Engineer: The target is the competence protein ComK from Oceanobacillus. Its site mixes greasy aromatic and aliphatic side chains with lysines and acids, so a binder must bury oil without stranding charge. We start from an 88-residue minibinder of three helices.

Target sequence: MNEFKSDYIPTRETMALLPYTPLGDTSLVIEHNEQFIVRKSPIELIKKACLENHSTYDGRRDAVVYQTGYKRKVPIPINPGSDLYSFPTHSTTDPHCSWLFYHSISNIKPASGLTNPQLRTIITFHNGKQIPIDISYYTLKKQMGRTLTCIFVFSSEGREMLISR

Starting binder sequence: MDEEAERRDRLSEEISRAHLEVKRELLGSEDFKAMVAALAQVKAGAPGGSPEIRANRERGLQRVRELADKWEAKLERRLEEAERRARR

Structure prediction before any mutation:
């Protein structure tokens, strides 16, 4: 369960990339059927996912900024054709920043009764796994809405309509 | 494959279906057209433009947020239904 890997390429099985250490240089990777530790930061793994899907992180980010006007915590359409979208929970330079994969999330709810009051939201993934996270429910809900906008904008149907206007 | 693994697979399939259904509903809706119009307002506004230009861009951003919140709520309800369908 605490196996350490030196590298990893996010795929459609990836549900979350969580910072594993306070320095943010190591990730806990949560997939549908397993989890493990990678000696790369969550943002490094996102950048690698973009390259594996034939683009750069900066190119994907710039396209979202252009289409939506978002400027911080920008959701990333890693591969729209495969419904692979991820969004950050904090500033992307924050060592506490996690990257969540939109289609892996079944619901979110405010946390209550947890020992750690900094953990304000519980995420339930489509495999039933739950994780607590240190972001407010309303902030996370906003990020999910922004990611939904990106999904629509970067779909072939959405792109076609935006161009034809 | 045990019962827990089968339950996880059914849930995953229902979640995927819910996302697809909501996306199709959005793309066929008047809200989609409204969202496209709002995004056009955002793109037409330049940072650092006149007060009127900046205000119009901000109205577009606010409208996009309102529509996204509405459709996220719709997706949330659909995902709750999907969870119920995945149970025996």
């Amino acid at each position: 369960m605490n196996e350490f890997k030196s590298d990893y390429i996010p795929t459609r099985e990836t549900m979350a990339l969580l910072p594993y250490t306070p320095l943010g240089d190591t990730s806990l990777v949560i997939e549908h059927n397993e989890q493990f530790i990678v000696r790369k930061s969550p943002i490094e793994l996102i950048k690698k996912a973009c390259l594996e899907n034939h683009s750069t992180y900066d190119g994907r980010r710039d396209a979202v900024v252009y289409q939506t006007g978002y400027k911080r915590k920008v959701p990333i359409p890693i591969n729209p054709g495969s419904d692979l979208y991820s969004f950050p929970t904090h500033s992307t330079t924050d060592p506490h920043c996690s990257w969540l994969f939109y289609h892996s999330i079944s619901n979110i709810k405010p946390a209550s009764g947890l020992t750690n009051p900094q953990l304000r939201t519980i995420i339930t993934f489509h495999n039933g796994k739950q994780i607590p996270i240190d972001i407010s429910y309303y902030t996370l809900k906003k990020q999910m809405g922004r990611t939904l906008t990106c999904i629509f904008v970067f779909s072939s149907e959405g792109r076609e309509m935006l161009i034809s206007r | 494959m045990d019962e827990e693994a089968e339950r996880r697979d059914r849930l995953s399939e229902e979640i995927s279906r819910a996302h697809l259904e909501v996306k199709r509903e959005l793309l066929g809706s008047e809200d989609f057209k409204a969202m496209v119009a709002a995004l056009a307002q955002v793109k037409a506004g330049a940072p650092g433009g006149s007060p009127e230009i900046r205000a119009n861009r901000e109205r577009g951003l606010q409208r996009v947020r309102e529509l996204a919140d509405k459709w996220e709520a719709k997706l949330e309800r659909r995902l709750e239904e999907a969870e119920r369908r995945a149970r025996r």

What holds them together in the model?

Analyst: Binder helices 1 and 2 close around target Phe152, with Met161 and Leu162 beside it. Helix 3 runs past target Tyr102, Met144 and Gly145. Polar contacts sit around this core: binder Lys43 to target Gln67, Glu76 to Lys141, and Glu83 to Ser106 and Asn107. Everything here is computed: a prediction model's view of the interface, not a laboratory measurement, sets each label.

Engineer: Begin on helix 3 with L75F/L79Q. What happens?

Analyst: The predicted effect is strongly negative. Leu75 packs against target Tyr102 and Leu79 against Ser106; with both changed, the model finds no placement it trusts. Gln79 puts a polar group where a greasy one sat, which may contribute, but the pair cannot be separated.

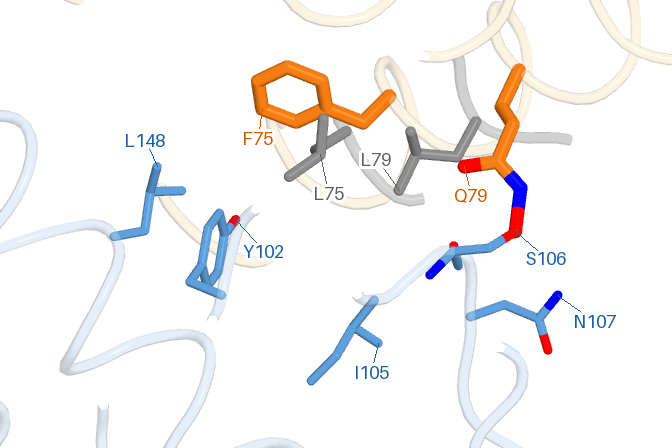
Close-up of L75F/L79Q near target Tyr102, Ile105, Ser106, Asn107 and Leu148, with old side chains gray, new ones orange and target residues blue. Only one of the repeated predictions is pictured each time, with dashes for its possible hydrogen bonds; the text counts only contacts that most of the models share.

Engineer: The working design is still the starting sequence. Next is I15L/V42Y, on helices 1 and 2.

Analyst: Strongly negative again, by prediction. Ile15 rests on target Ser106 and His126, while Val42 only grazes Thr68 and Gly69. No dependable pose remains for the variant. Tyr42 is much bulkier than valine and may crowd that edge, though the contacts don't settle it.

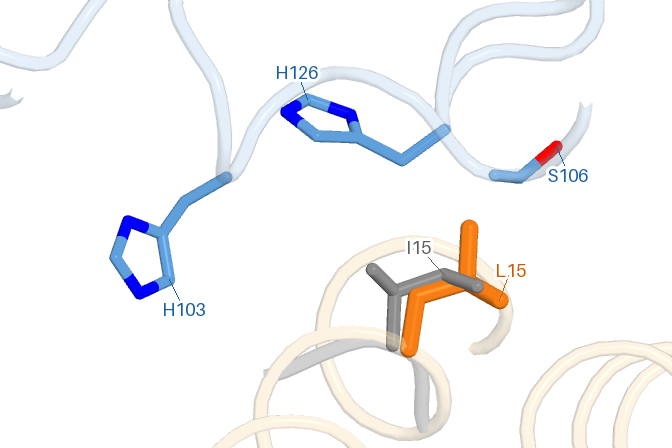
Close-up of I15L, laid onto the earlier design's pose, near target His103, Ser106 and His126.

Engineer: And A37V/K43Q, both on helix 2?

Analyst: This design also has a strongly negative predicted effect. Lys43 packs on target Tyr66 and hydrogen-bonds to Gln67; Ala37 has only a marginal contact with Arg165. The variant's position is too uncertain to read new contacts. Glutamine is shorter than lysine, so lost reach is a plausible cause.

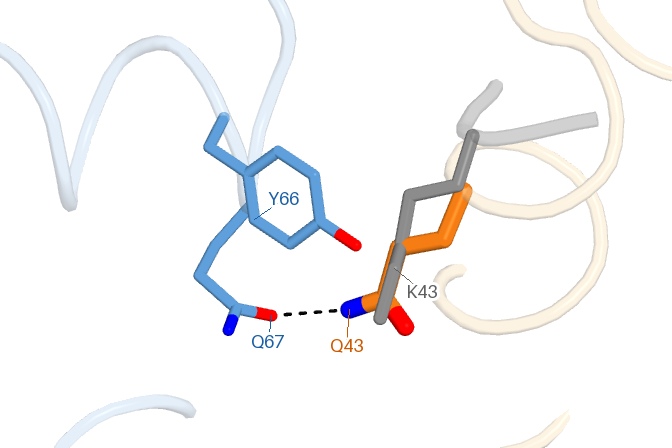
Close-up of K43Q near target Tyr66 and Gln67.

Engineer: Now M35E/V64L, one mutation on helix 2 and one on helix 3.

Analyst: The predicted effect is strongly negative. Met35 lies on target Phe152 and Val64 on Thr149, and neither contact can be traced reliably afterward. A likely problem is Glu35, which brings a negative charge to a greasy aromatic ring.

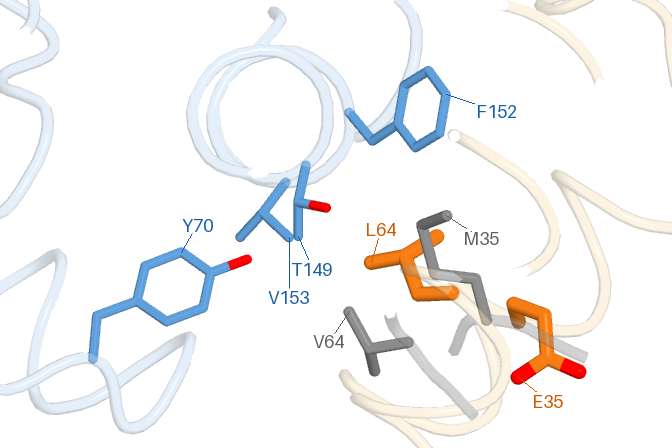
Close-up of M35E/V64L near target Tyr70, Thr149, Phe152 and Val153.

Engineer: Try R8L/H19N/Q62E against the same working design.

Analyst: Negative, though less severely. His19 packs on target Tyr102 and His103, Arg8 lightly touches a loop region including His32 and Asn127, and Gln62 has no steady target contact. The variant yields no trustworthy pose. Asn19 lacks histidine's aromatic ring, which may weaken the packing; the three mutations remain entangled.

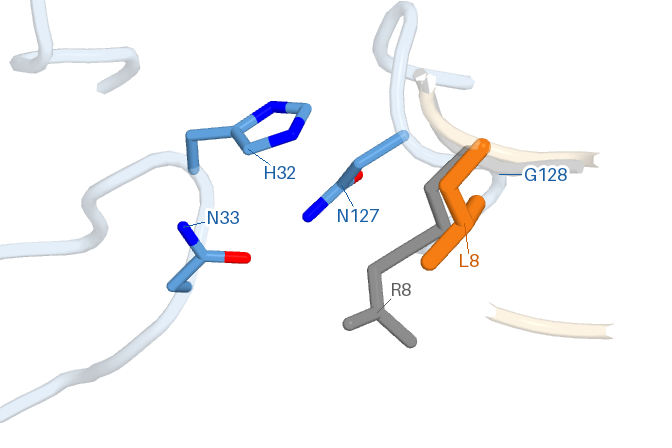
Close-up of R8L, laid onto the earlier design's pose, near target His32, Asn33, Asn127 and Gly128.

Engineer: What about A68L/L75I/E83D along helix 3?

Analyst: A strongly negative effect is predicted. Ala68 sits on target Gly145, Leu75 on Tyr102, and Glu83 hydrogen-bonds to Ser106 and Asn107. None of these can be placed with confidence in the variant. Leucine may be too large for the spot alanine fills beside Gly145.

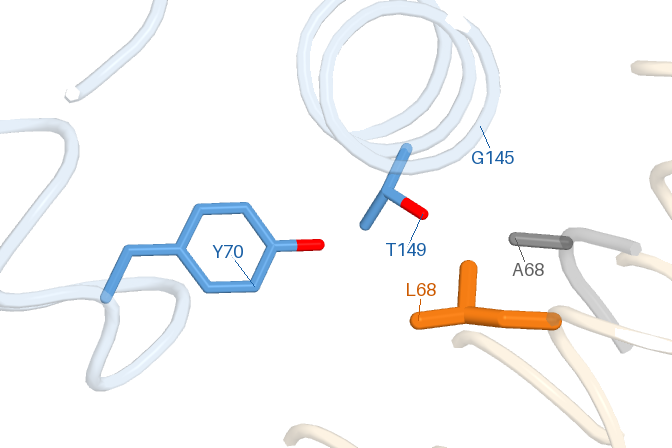
Close-up of A68L, laid onto the earlier design's pose, near target Tyr70, Gly145 and Thr149.

Engineer: I15L returns, this time as I15L/L79A.

Analyst: Its predicted effect is negative. Ile15 and Leu79 both pack on target Ser106, and Ile15 also touches His126; the model no longer commits to an arrangement. Ala79 offers less greasy surface than leucine, a possible reason, but neither mutation is isolated.

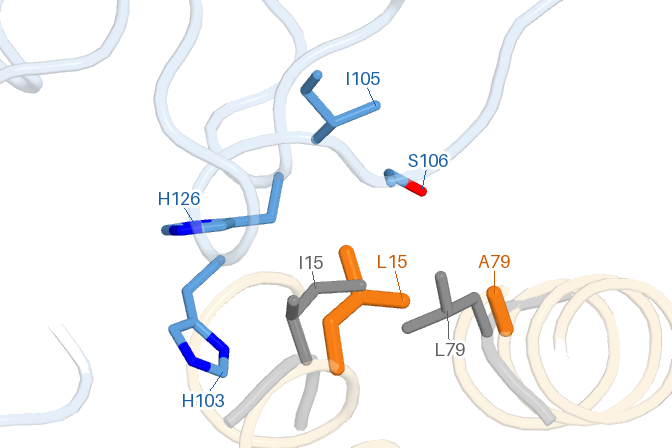
Close-up of I15L/L79A near target His103, Ile105, Ser106 and His126.

Engineer: Here is a single mutation on helix 1: L27F.

Analyst: The prediction is neutral, so the working design stays put. Leu27 packs on target Phe152 and Glu157, and Phe27 does the same. Elsewhere, Leu79 loses its contact with Ser106. One large nonpolar side chain replacing another probably explains the small difference.

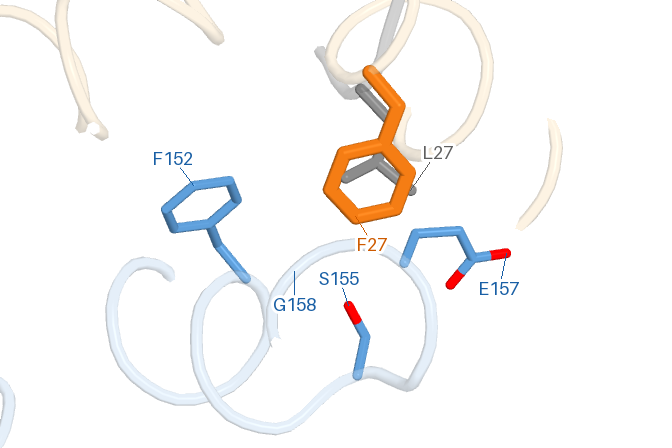
Close-up of L27F near target Phe152, Ser155, Glu157 and Gly158.

Engineer: K23R/K43V next, on helices 1 and 2.

Analyst: The predicted effect is negative. Lys23 brushes target Asp83, Ser155 and Glu157; Lys43 has the firmer role, packing on Tyr66 and hydrogen-bonding to Gln67. The new pose is unreliable. Val43 cannot make that side-chain hydrogen bond, so it is the likelier weakness, but this design doesn't prove it.

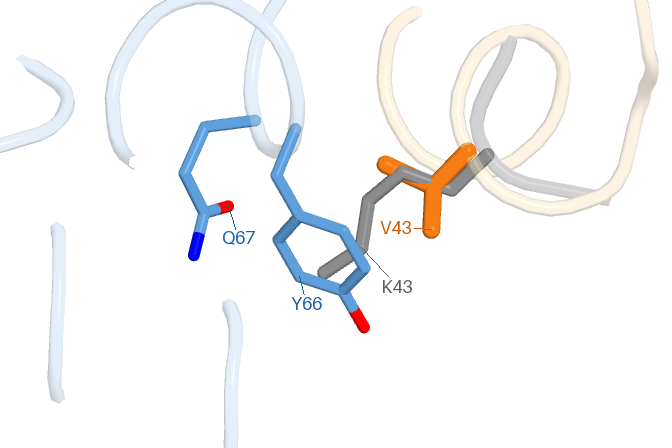
Close-up of K43V, laid onto the earlier design's pose, near target Tyr66 and Gln67.

Engineer: What does L79E/E83K do near the end of helix 3?

Analyst: It is predicted to be strongly negative. Leu79's packing on target Ser106 and Glu83's hydrogen bonds to Ser106 and Asn107 give way to an interface the model can't resolve. Glu79 puts charge in a nonpolar position, while Lys83 reverses the charge at the other; either could hurt.

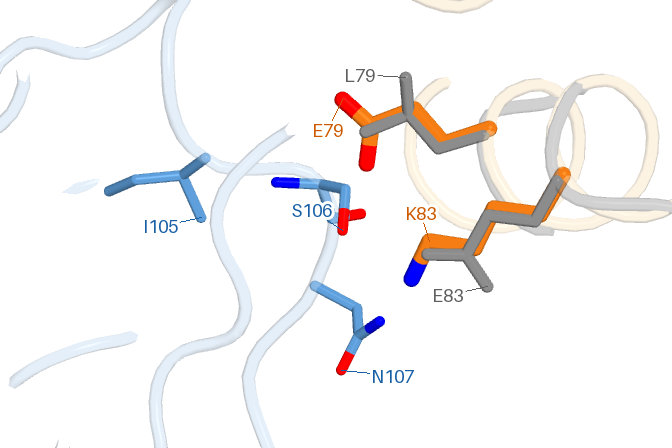
Close-up of L79E/E83K, laid onto the earlier design's pose, near target Ile105, Ser106 and Asn107.

Engineer: L27F comes back with a partner: R8I/L27F.

Analyst: Neutral once more, and nothing is carried forward. Ile8 trades Arg8's faint touches for packing on target Asn127. Phe27 keeps Phe152 and Glu157 and adds Ser155. These extra contacts bring no predicted gain, perhaps because greasy surface gains little beside polar residues.

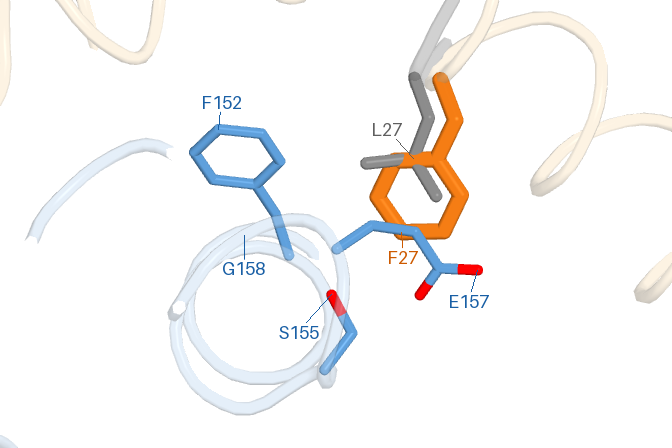
Close-up of L27F near target Phe152, Ser155, Glu157 and Gly158.

Engineer: L20P/E21Q falls within helix 1, at residues with no steady target contact. Does that make it harmless?

Analyst: No, the predicted effect is strongly negative, and the model loses its confident pose. Since neither original residue steadily touches the target, the damage is probably indirect: proline tends to break or kink a helix, and helix 1 carries several contacts.

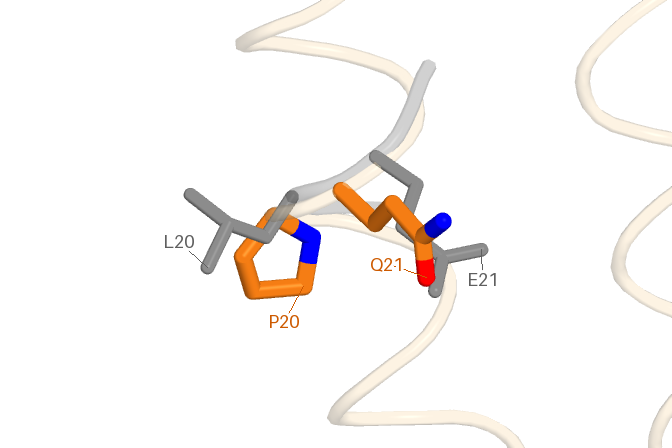
Close-up of L20P/E21Q, with no target residue close enough to be drawn.

Engineer: Then R8K/L11F/L39M, spread over helices 1 and 2.

Analyst: Strongly negative, in the model's estimate. Leu11 packs on target His126 and Asn127, Leu39 on Phe152 and Leu162, and Arg8 makes only light contact. No firm pose replaces them. All three mutations roughly preserve charge or greasiness, so the contacts give no clear reason.

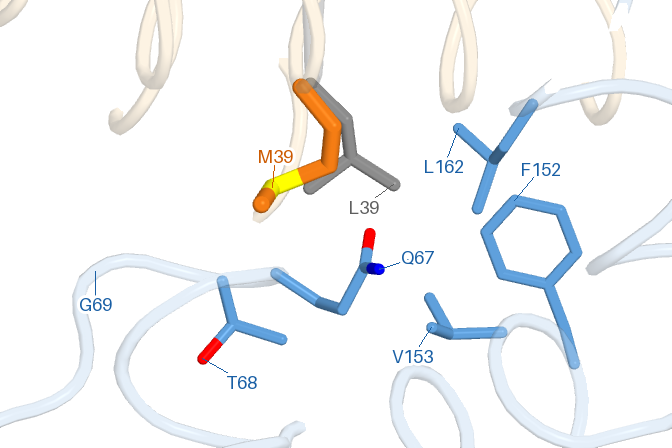
Close-up of L39M, laid onto the earlier design's pose, near target Gln67, Thr68, Gly69, Phe152, Val153 and Leu162.

Engineer: Position 27 again, now shrinking the side chain: L27A, alone.

Analyst: The predicted effect is strongly positive, so L27A enters the working design. Ala27 gives up target Phe152 but keeps Glu157. Leu26 now packs on Phe152, and Glu72 gains a salt bridge with Lys141; Leu39 moves from Phe152 and Leu162 to Thr68, and Ile15 loses Ser106. A smaller side chain may simply suit the space beside Glu157 better.

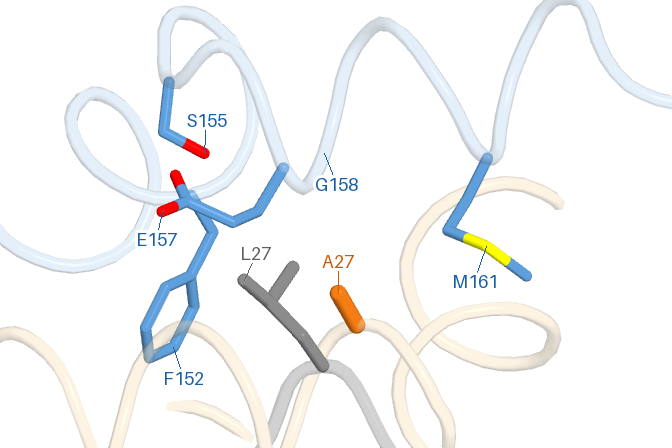
Close-up of L27A near target Phe152, Ser155, Glu157, Gly158 and Met161.

Engineer: With Ala27 in place, consider L61I on helix 3.

Analyst: Strongly negative, by prediction. Leu61 barely meets target Tyr70, and Ile61 barely meets Thr68. Arg57 loses a hydrogen bond to the backbone of Gly69, and Arg8 loses His32, yet Leu39 regains Phe152 and Leu162. Such mixed changes don't explain so large a drop.

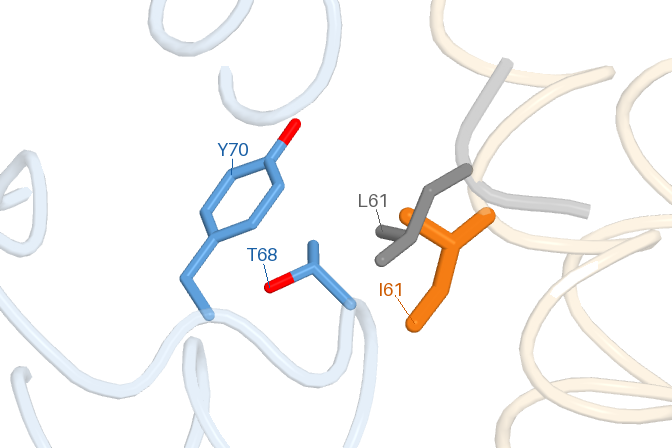
Close-up of L61I near target Thr68 and Tyr70.

Engineer: Keep Ala27 and Leu61 as the baseline, and take V36A/L61F/E72Q.

Analyst: The prediction is positive, and all three mutations join the working design. Ala36 packs on target Met161 instead of Leu162. Phe61 packs on Gly69, where Leu61 had only a slight touch on Tyr70. Gln72 gives up Glu72's salt bridge with Lys141 but hydrogen-bonds to Tyr102 and still packs on Met144. Phe61's larger surface may help, though no single mutation earns the credit.

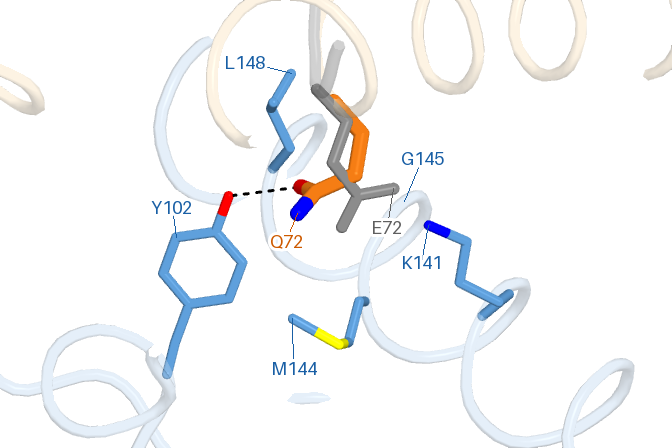
Close-up of E72Q near target Tyr102, Lys141, Met144, Gly145 and Leu148.

Engineer: On that background, F32Y/R57N/A68H?

Analyst: A strongly negative effect is predicted, and the whole binder sits differently. Phe32 leaves target Phe152, Glu157, Gly158 and Met161; Tyr32 meets Arg159 and Leu162 instead. Asn57 loses a weak touch on Gly69, and His68 shifts from Gly145 to Leu148. Histidine's bulk in alanine's place may disturb the fit, but the shared change of pose blurs the cause.

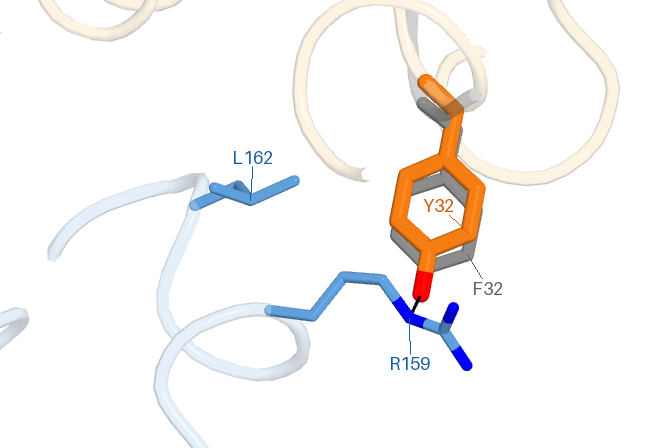
Close-up of F32Y, with the old binder laid onto the new pose, near target Arg159 and Leu162.

Engineer: Finally for helix 1, S12R/K23R.

Analyst: The predicted effect is positive, and both arginines are kept. Arg12 forms a salt bridge with target Glu13, where Ser12 had no steady contact. Arg23 swaps Lys23's salt bridge with Asp83 for one with Glu157, which Arg24 also engages. Phe61 adds Tyr70, while Gln72 loses packing on Tyr102 and Met144. Opposite charges pairing is the likely benefit, shared between the two mutations.

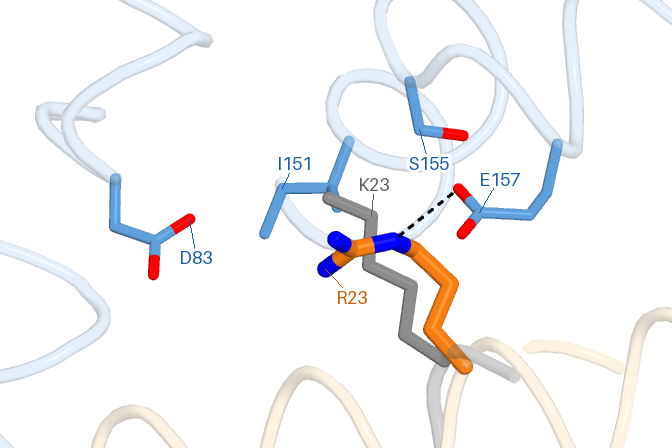
Close-up of K23R near target Asp83, Ile151, Ser155 and Glu157.

Engineer: Which design stands at the end?

Analyst: This last one. It carries S12R, K23R, L27A, V36A, L61F and E72Q, and its predicted improvement over the start is large.

Final binder sequence: MDEEAERRDRLREEISRAHLEVRRELAGSEDFKAMAAALAQVKAGAPGGSPEIRANRERGFQRVRELADKWQAKLERRLEEAERRARR

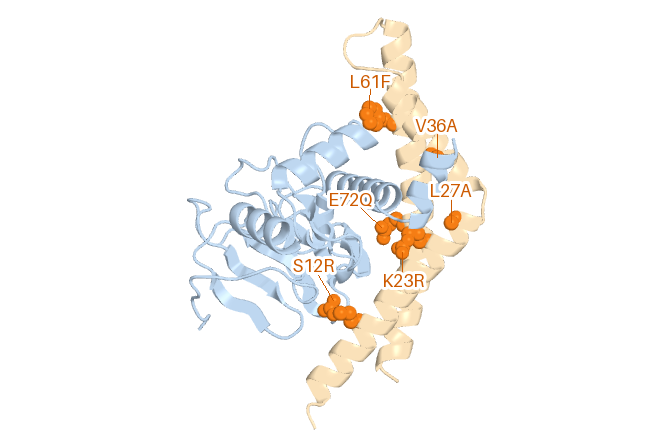
The whole final complex, with the target pale blue, the binder pale orange and the side chains that differ from the start shown as orange spheres.

Engineer: What does this target want from a binder?

Analyst: The predictions favor a greasy core: Phe32, Met35 and Leu39 around target Phe152, with Leu75 on Tyr102 and Leu148. They favor small residues at 27, the clearest lesson because L27A was tested alone, and probably at 68, beside Gly145. Position 61 seems to suit Phe; Ile fails there alone, while Phe succeeds only in company. Around the rim, Arg12 and Arg23 suit the acids Glu13 and Glu157, while Lys43 and Glu83 are best left as they are for their hydrogen bonds. Avoid proline inside helix 1, and be wary of polar or charged residues at 35 and 79. Most of those warnings come from combined mutations, so they are leads rather than rules, and whether any of these designs really binds is unknown.